Side-chain swaps in an antibody Fv against ribosomal protein uS11

Target, small ribosomal subunit protein uS11 from Listeria monocytogenes serovar 1/2a: MARKTNTRKRRVKKNIESGIAHIRSTFNNTIVMITDTHGNALAWSSAGSLGFKGSRKSTPFAAQMAAESAAKSAQEHGLKTLEVTVKGPGSGREAAIRALQAAGLEVTAIKDVTPVPHNGCRPPKRRRV

Starting antibody Fv: VH: QVQLQESGPGLVKPSETLSLTCTVSGFSISSGEWHWVRQAPGKGLEWLGVILHNGYTKYNTPFTSRLTISVDTSKNQFSLKLSSVTAADTAVYYCARETGTTFSHWGQGTLVTVSS VL: EIVLTQSPDFQSVTPKEKVTITCRASQSVGSYLHWYQQKPDQSPKLLIKHASELMSGIPSRFSGSGSGTDFTLTINSLEAEDAATYYCQQSFYSPRTFGQGTKLEIK

A model of the two together, with the target as the first chain:
Amino acid sequence: MARKTNTRKRRVKKNIESGIAHIRSTFNNTIVMITDTHGNALAWSSAGSLGFKGSRKSTPFAAQMAAESAAKSAQEHGLKTLEVTVKGPGSGREAAIRALQAAGLEVTAIKDVTPVPHNGCRPPKRRRV
Amino acid sequence: QVQLQESGPGLVKPSETLSLTCTVSGFSISSGEWHWVRQAPGKGLEWLGVILHNGYTKYNTPFTSRLTISVDTSKNQFSLKLSSVTAADTAVYYCARETGTTFSHWGQGTLVTVSS
Amino acid sequence: EIVLTQSPDFQSVTPKEKVTITCRASQSVGSYLHWYQQKPDQSPKLLIKHASELMSGIPSRFSGSGSGTDFTLTINSLEAEDAATYYCQQSFYSPRTFGQGTKLEIK
């Protein structure tokens, strides 16, 4: 069975042990991007890019798959620890963070950077379970 | 109208590869999430894995080294191969379509017996 | 892995009585918990999705409740055709897991 991918013939190993995971959890998708501490991209995945469609892109299961995919790719660069930045109200935030930890990455901090609404509503509190 | 039908050999020898195909009708396989679930005689249901239309797969942990799920969109089919089988792999194998995070459509199931 | 534990494993029940089956998850699954009915020699049939949403065509005597880790399937007035095995299943986190099943028989 053919899979549509942007497969590279050769992967560059960067030997980067610490990084930042940027999780964007929206109503319609979960996007996980992993960068080094300077913001340079190491790996990226999303529920949509994996093939989930419609409302299924915003499920915790799909978010887990996206985080797992990004983590595996980043680990090929030697990643061991990361700080997590979470943005957005979607239901996949917890599942994505859990998947990064389950992949064997040490999560040193979790920051919720969801923008504060301009009308003064308080942003959602960061949750740990 | 969505219908799933499993097919393949009902008897497989130990150490060989179990191979099944699920034929989907009434819905295009290119837009779905397609699962395999099995049930040993007298036992409960066990999720094996999922495949998406573009070939992305996720397997249940005990099966990651032995299980391959594949999809053929031109035939509207997806398939399962389980290598190095033992008697513990004797089960009814179901294919299922996921709708809204649930398994809304199931095949009839096919018994595969692993025996010498 | 999220383990789902059902109770009871087996129950022999008089027609018209109320039956309660519980499902406890080892970690929170939110509302991503579903109930299936399986009659002998048949495929599972989805009864209730997302803890409490009754599927079209399922008799109103079936209901579900719960969230997080504790879930309940209720059959208010058991009918003979309800003799089956019942499974809970979570779709929150991989791997997808099922409870061990609850077999109901009619006395």

Antibody residues carry the prefix H: (heavy chain) or L: (light chain), and target residues have none. Numbering is sequential along each chain. All structures and outcomes were computed rather than measured, with effects on binding inferred from models of the complex.

The site combined helices and loops. In the starting design, the heavy chain covered the target's Leu50 to Lys53, lay against Met65 and formed salt bridges with Arg56 and Glu68. The light chain met Pro60, Gln64 and a helical patch comprising Ala95, Arg98 and Ala99. Both chains gathered around the aromatic Phe61.

Design 1. H:p.Ser31Glu + H:p.Val50Gly gave a large predicted loss against the start. H:Ser31 had only grazed Lys53 and Arg56, whereas H:Val50 had rested against Phe61. Removing that hydrophobic support or adding a charge in CDR-H1 could have been responsible, but the variant could not be placed reliably on the target.

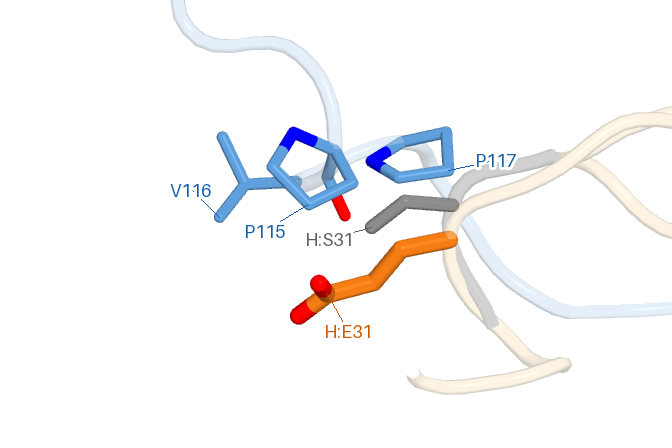
H:p.Ser31Glu near target Pro115, Val116 and Pro117, with the earlier binder superimposed, the old side chain gray, the new one orange and target residues blue. Only one of the repeated predictions is pictured each time, with dashes for its possible hydrogen bonds; the text follows the consensus of the predictions, so the two can differ.

Design 2. The predicted effect of H:p.Tyr56Asn was strongly negative. In CDR-H2, the tyrosine had lain against Leu50 and Met65, and its replacement left no trustworthy model of the complex. In the starting background, at least, the interface seemed to depend on the ring covering these hydrophobic residues.

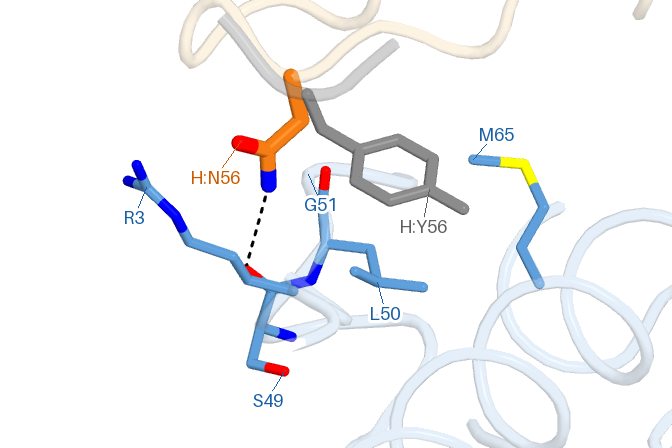
H:p.Tyr56Asn with target Arg3, Ser49, Leu50, Gly51 and Met65.

Design 3. H:p.Leu52His + L:p.Phe92Met + L:p.Tyr93Asp produced a large predicted loss, so the start remained the running best. H:Leu52 had contacted Gly51 and Phe52, L:Phe92 had covered Pro60, and L:Tyr93 had stretched across Gln64, Ala95 and Arg98. Disturbing all three patches plausibly cost too much packing, although the new binding position was too uncertain to interpret.

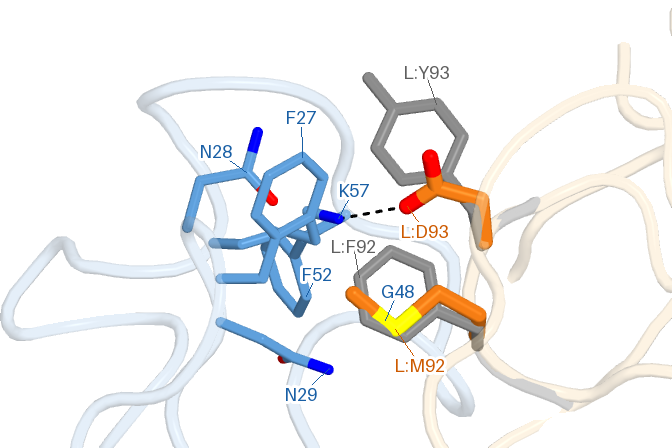
L:p.Phe92Met + L:p.Tyr93Asp near target Phe27, Asn28, Asn29, Gly48, Phe52 and Lys57, with the earlier binder superimposed.

Design 4. H:p.Tyr56Asn + L:p.Arg96Tyr brought a predicted gain and became the running best. H:Asn56 hydrogen-bonded to the Leu50 backbone in place of the tyrosine's packing, and L:Tyr96 lay against Phe61 as the arginine had. L:Phe92 lost its backbone bond to Phe61. Only the light-chain swap separated this design from design 2, so it accounted for the rescue, perhaps because a neutral ring suited Phe61 better than a flexible, charged side chain.

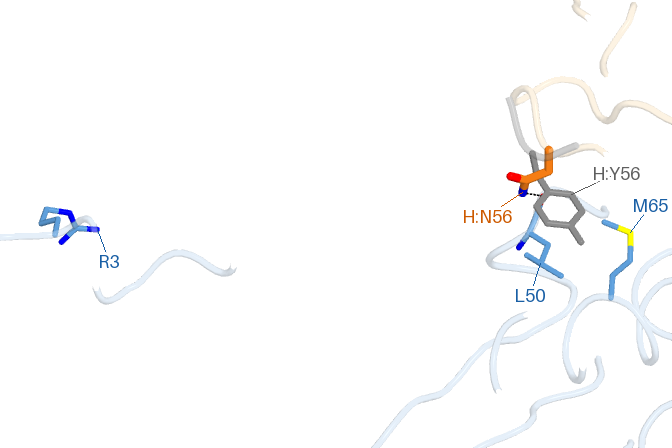
H:p.Tyr56Asn with target Arg3, Leu50 and Met65.

Design 5. For H:p.Gly100Glu + L:p.Phe92Tyr + L:p.Ser94Gly, the predicted effect was strongly positive, and all three swaps were carried forward. In CDR-L3, L:Tyr92 stayed on Pro60, regained the backbone bond to Phe61 and hydrogen-bonded to Glu94, which phenylalanine had merely leaned against. A hydroxyl is a natural partner for such a carboxylate. L:Gly94 gave up serine's contact with Phe61 but kept its backbone bond to Gln64. H:Glu100 found no lasting partner, while CDR-H2 gained contacts with Ser49 and Leu50. No single swap could be credited.

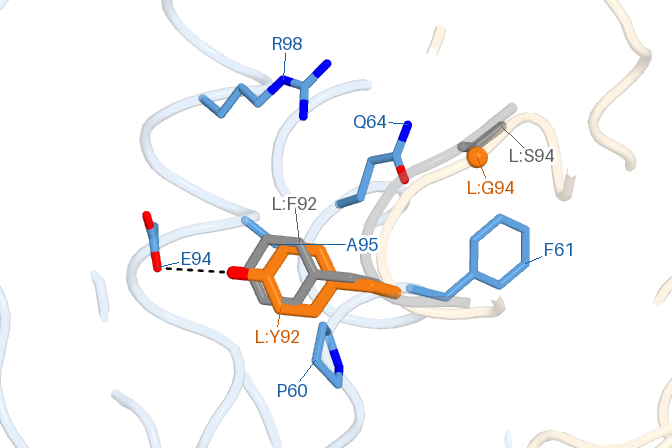
L:p.Phe92Tyr + L:p.Ser94Gly with target Pro60, Phe61, Gln64, Glu94, Ala95 and Arg98.

Design 6. H:p.Gly32Glu + L:p.Tyr93Met led to a predicted loss. Methionine preserved the packing on Gln64, Ala95 and Arg98, but lost tyrosine's contact with Ala99 and the hydrogen bond to its backbone. H:Glu32, like the glycine, only skimmed Arg56. The missing hydroxyl was a plausible cause, although several heavy-chain contacts also shifted.

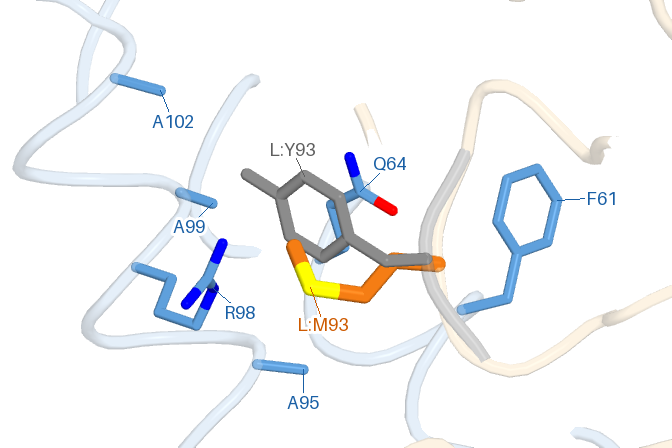
L:p.Tyr93Met with target Gln64, Ala95, Arg98 and Ala99.

Design 7. With H:p.Glu33Ser + L:p.Gly94Tyr, the predicted loss was large. H:Glu33 had packed against Phe52 and Arg56 and formed a salt bridge with the latter, whereas the short serine scarcely reached Arg56. L:Tyr94 added packing on Phe61, Gln64 and Met65, but H:Val50 lost touch with Phe61. Either a gap beside Arg56 or crowding around Phe61 could have outweighed the new contacts.

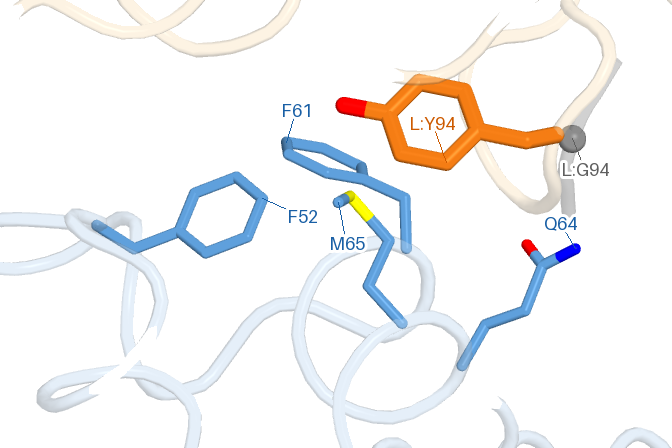
L:p.Gly94Tyr with target Phe52, Phe61, Gln64 and Met65.

Design 8. H:p.Thr99Gly had a positive predicted effect and joined the running best. The threonine in CDR-H3 had made no consistent target contact, but the glycine backbone hydrogen-bonded to Arg56. Neighboring H:Glu98 also gained packing and a salt bridge there. Glycine's conformational freedom probably let the loop settle around the arginine, compensating for lost contacts of H:Ser31 with Arg56 and H:Thr101 with Thr59.

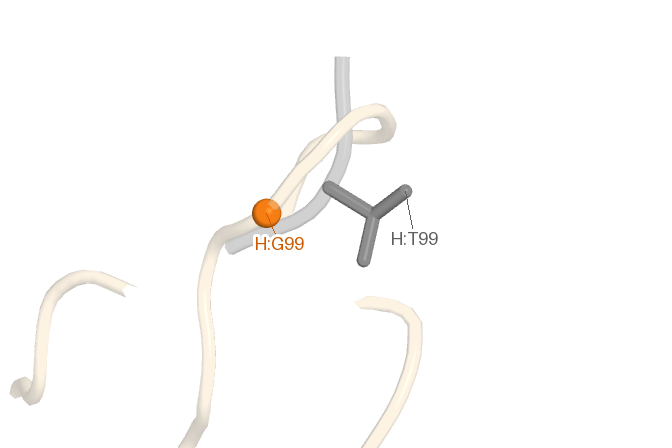
H:p.Thr99Gly, with no target residue near enough to be drawn.

Design 9. H:p.Asn56Tyr left predicted binding about the same, and asparagine was retained. The restored tyrosine packed against Leu50 and Arg3 but gave up the bond to the Leu50 backbone. In contrast to design 2, either residue now served, suggesting that the rest of the interface had become less dependent on this position.

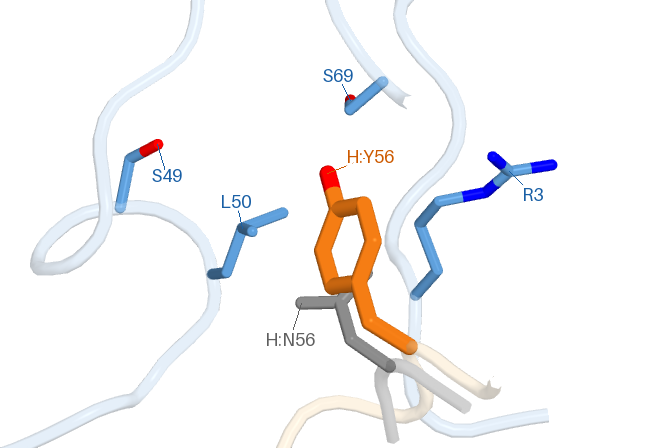
H:p.Asn56Tyr with target Arg3, Ser49, Leu50 and Ser69.

Design 10. The predicted effect of H:p.Asn54His + L:p.Tyr32Thr was negative. H:Asn54 had bonded to the backbones of Ser49 and Leu50; histidine kept the first bond and packed against Leu50 and Gly51. L:Thr32 no longer held Pro60, and L:Gln27 lost its bond to Arg98. Threonine was probably too short to replace the ring, though either swap could have contributed.

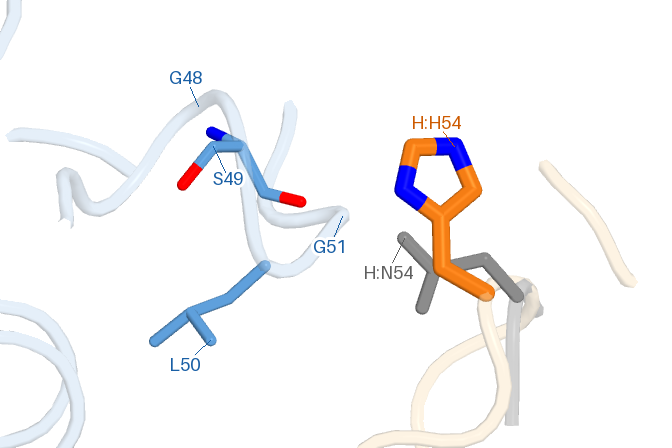
H:p.Asn54His with target Gly48, Ser49, Leu50 and Gly51.

Design 11. H:p.Lys58His + L:p.Tyr32Leu was predicted to be neutral and was not adopted. Histidine maintained lysine's packing on Phe61 and Met65, exchanging the Glu68 salt bridge for a hydrogen bond. Leucine still covered Pro60, suggesting that a nonpolar side chain of sufficient reach could stand in for tyrosine.

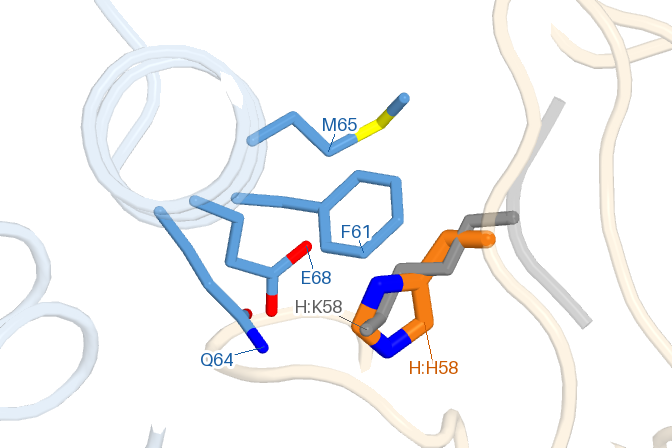
H:p.Lys58His with target Phe61, Gln64, Met65 and Glu68.

Design 12. H:p.Glu33Tyr + H:p.Thr57Ile made little predicted difference, leaving the running best in place. H:Tyr33 lost the salt bridge but still lay against Phe52 and Arg56, and it bonded to the Lys53 backbone. H:Ile57, like threonine, hardly met Met65, and some other CDR-H2 contacts disappeared. The charge of H:Glu33 therefore appeared replaceable in this setting.

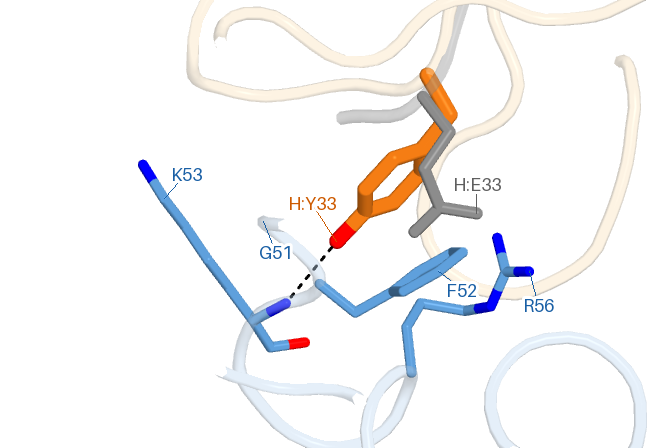
H:p.Glu33Tyr with target Gly51, Phe52, Lys53 and Arg56.

Design 13. H:p.Glu33Phe + H:p.Leu52Gln + H:p.Asn56Lys caused a large predicted loss. H:Phe33 retained the packing but offered neither glutamate's salt bridge nor tyrosine's hydrogen bond. H:Gln52 traded leucine's packing across Leu50, Gly51 and Phe52 for a bond to the Leu50 backbone, while H:Lys56 lost asparagine's bond to that backbone. Together, the swaps probably loosened the fit along this stretch.

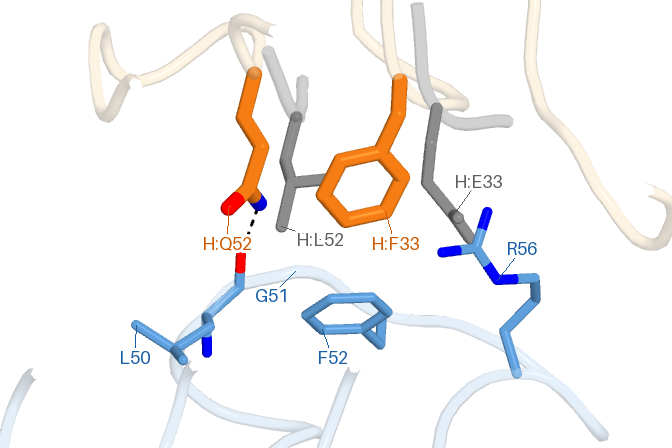
H:p.Glu33Phe + H:p.Leu52Gln with target Leu50, Gly51, Phe52 and Arg56.

Design 14. For L:p.Tyr32Gln + L:p.Tyr93Leu, the predicted effect was negative. L:Gln32 did not sustain the Pro60 contact. L:Leu93 reached Gln64 and Ala95 but no longer Arg98 or Ala99, and the bond from L:Gln27 to Arg98 also vanished. The light chain's coverage thus thinned in two places, whose costs could not be separated.

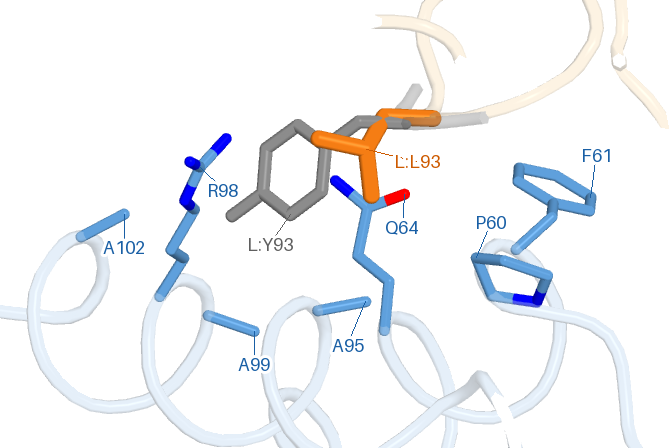
L:p.Tyr93Leu with target Pro60, Gln64, Ala95, Arg98 and Ala99.

Design 15. H:p.Gly99Asp + L:p.Tyr93Ile resulted in a predicted loss. H:Asp99 formed a salt bridge with Arg56 in place of glycine's backbone bond, but H:Glu98 lost its own bridge, so one acid simply replaced another. L:Ile93 touched only Gln64. Its retreat from Ala95, Arg98 and Ala99 was a likely contributor.

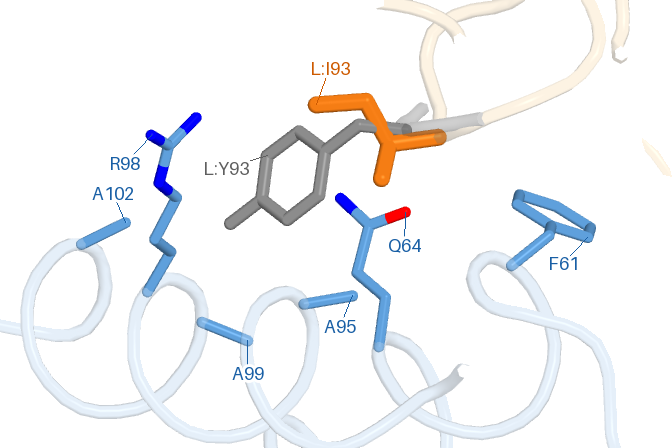
L:p.Tyr93Ile with target Gln64, Ala95, Arg98 and Ala99.

Design 16. H:p.Lys58Tyr yielded no clear predicted change, so lysine stayed. The ring covered Phe61 and Met65 and hydrogen-bonded to Gln64, while the Glu68 salt bridge was lost. Taken with design 11, this suggested that the position accepted various side chains able to combine packing with a polar contact.

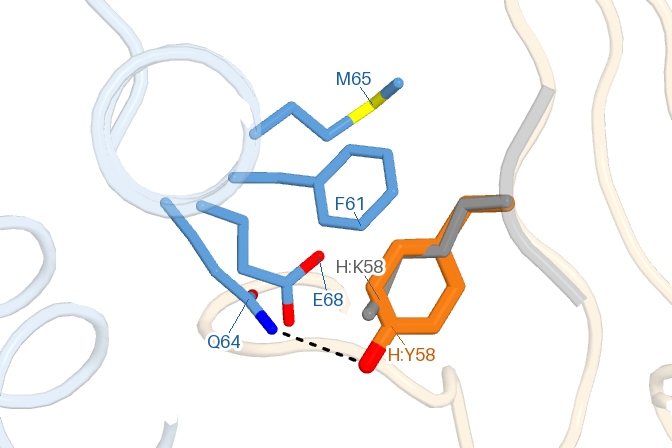
H:p.Lys58Tyr with target Phe61, Gln64, Met65 and Glu68.

Design 17. H:p.Glu33Asp + H:p.Glu98Tyr + L:p.Gln27Asp had a negative predicted effect. H:Asp33 preserved glutamate's contacts, and L:Asp27 turned the hydrogen bond with Arg98 into a salt bridge. H:Tyr98 still lay against Arg56 but could not pair with its charge, and H:Asn56 lost its packing on Leu50. The new ion pair apparently did not make up for the heavy-chain changes.

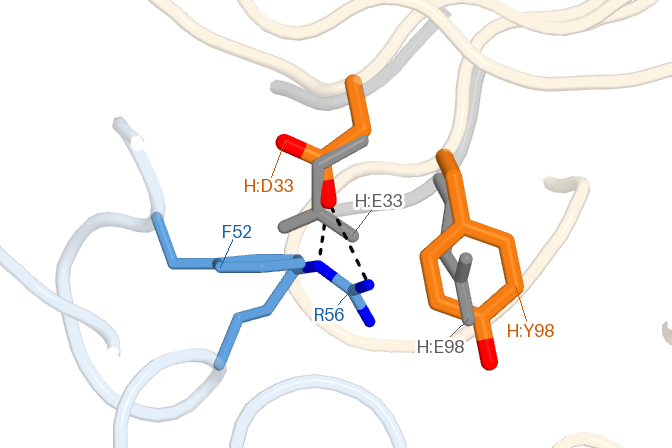
H:p.Glu33Asp + H:p.Glu98Tyr with target Phe52 and Arg56.

Design 18. H:p.Ser30Tyr gave a large predicted loss. The bond from this residue's backbone to Lys53 survived, but nearby H:Glu33 lost both its packing on Phe52 and Arg56 and its salt bridge. The bulky ring may have shifted CDR-H1, disrupting contacts three residues away from the swap.

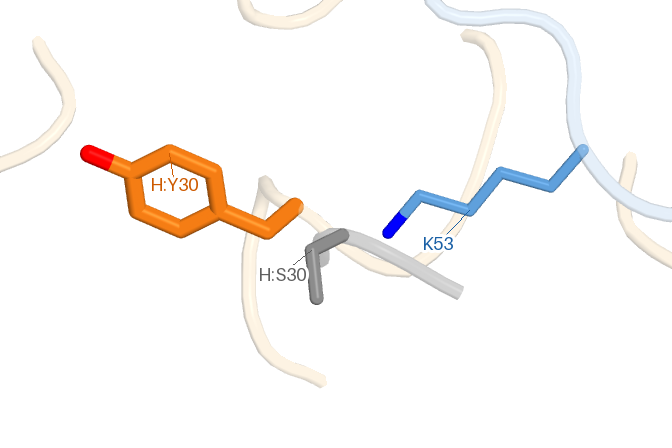
H:p.Ser30Tyr with target Lys53.

Design 8 was the best overall, with a large predicted gain over the start and a confidently modelled interface. It carried H:p.Tyr56Asn + H:p.Thr99Gly + H:p.Gly100Glu + L:p.Phe92Tyr + L:p.Ser94Gly + L:p.Arg96Tyr.

Final antibody Fv: VH: QVQLQESGPGLVKPSETLSLTCTVSGFSISSGEWHWVRQAPGKGLEWLGVILHNGNTKYNTPFTSRLTISVDTSKNQFSLKLSSVTAADTAVYYCAREGETTFSHWGQGTLVTVSS VL: EIVLTQSPDFQSVTPKEKVTITCRASQSVGSYLHWYQQKPDQSPKLLIKHASELMSGIPSRFSGSGSGTDFTLTINSLEAEDAATYYCQQSYYGPYTFGQGTKLEIK

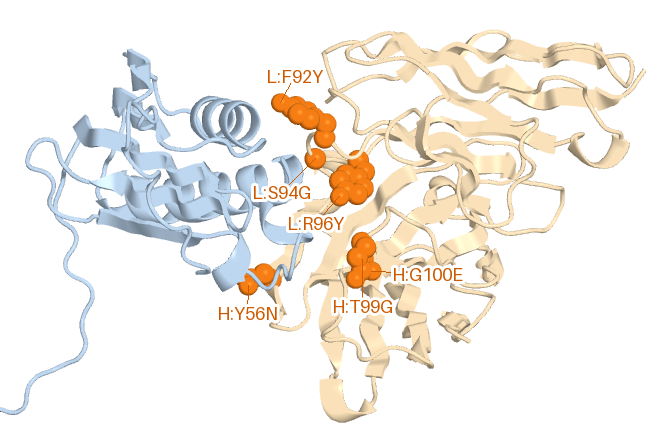
The whole final complex, with the target pale blue, the binder pale orange and side chains that differ from the start as orange spheres.

On the light chain, the predictions favored an aromatic CDR-L3: L:Tyr96 against Phe61, L:Tyr92 linking Pro60 and Glu94, and L:Tyr93 reaching from Gln64 to the Ala99 backbone, with a small residue at L:94. Tyrosine or leucine at L:32 kept Pro60 covered.

On the heavy chain, they favored surrounding Arg56 with acidic H:Glu98, the backbone of flexible H:Gly99 and a residue at H:33 that both packed and made a polar contact, such as glutamate or tyrosine. Hydrophobic H:Leu52 and hydrogen-bonding H:Asn54 suited the stretch from Ser49 to Phe52. In the final background, H:56 accepted asparagine or tyrosine, and H:58 accepted lysine, histidine or tyrosine.

The predictions argued most directly against a bulky ring at H:30. On the less certain evidence of combined swaps, they also discouraged replacing L:Tyr93, stripping the side chain at H:33 or H:50 down to serine or glycine, and introducing polar substitutes at H:52 or L:32. Overall, they favored keeping Phe52, Pro60 and Phe61 covered while giving Arg56 and the target backbone well-placed polar partners.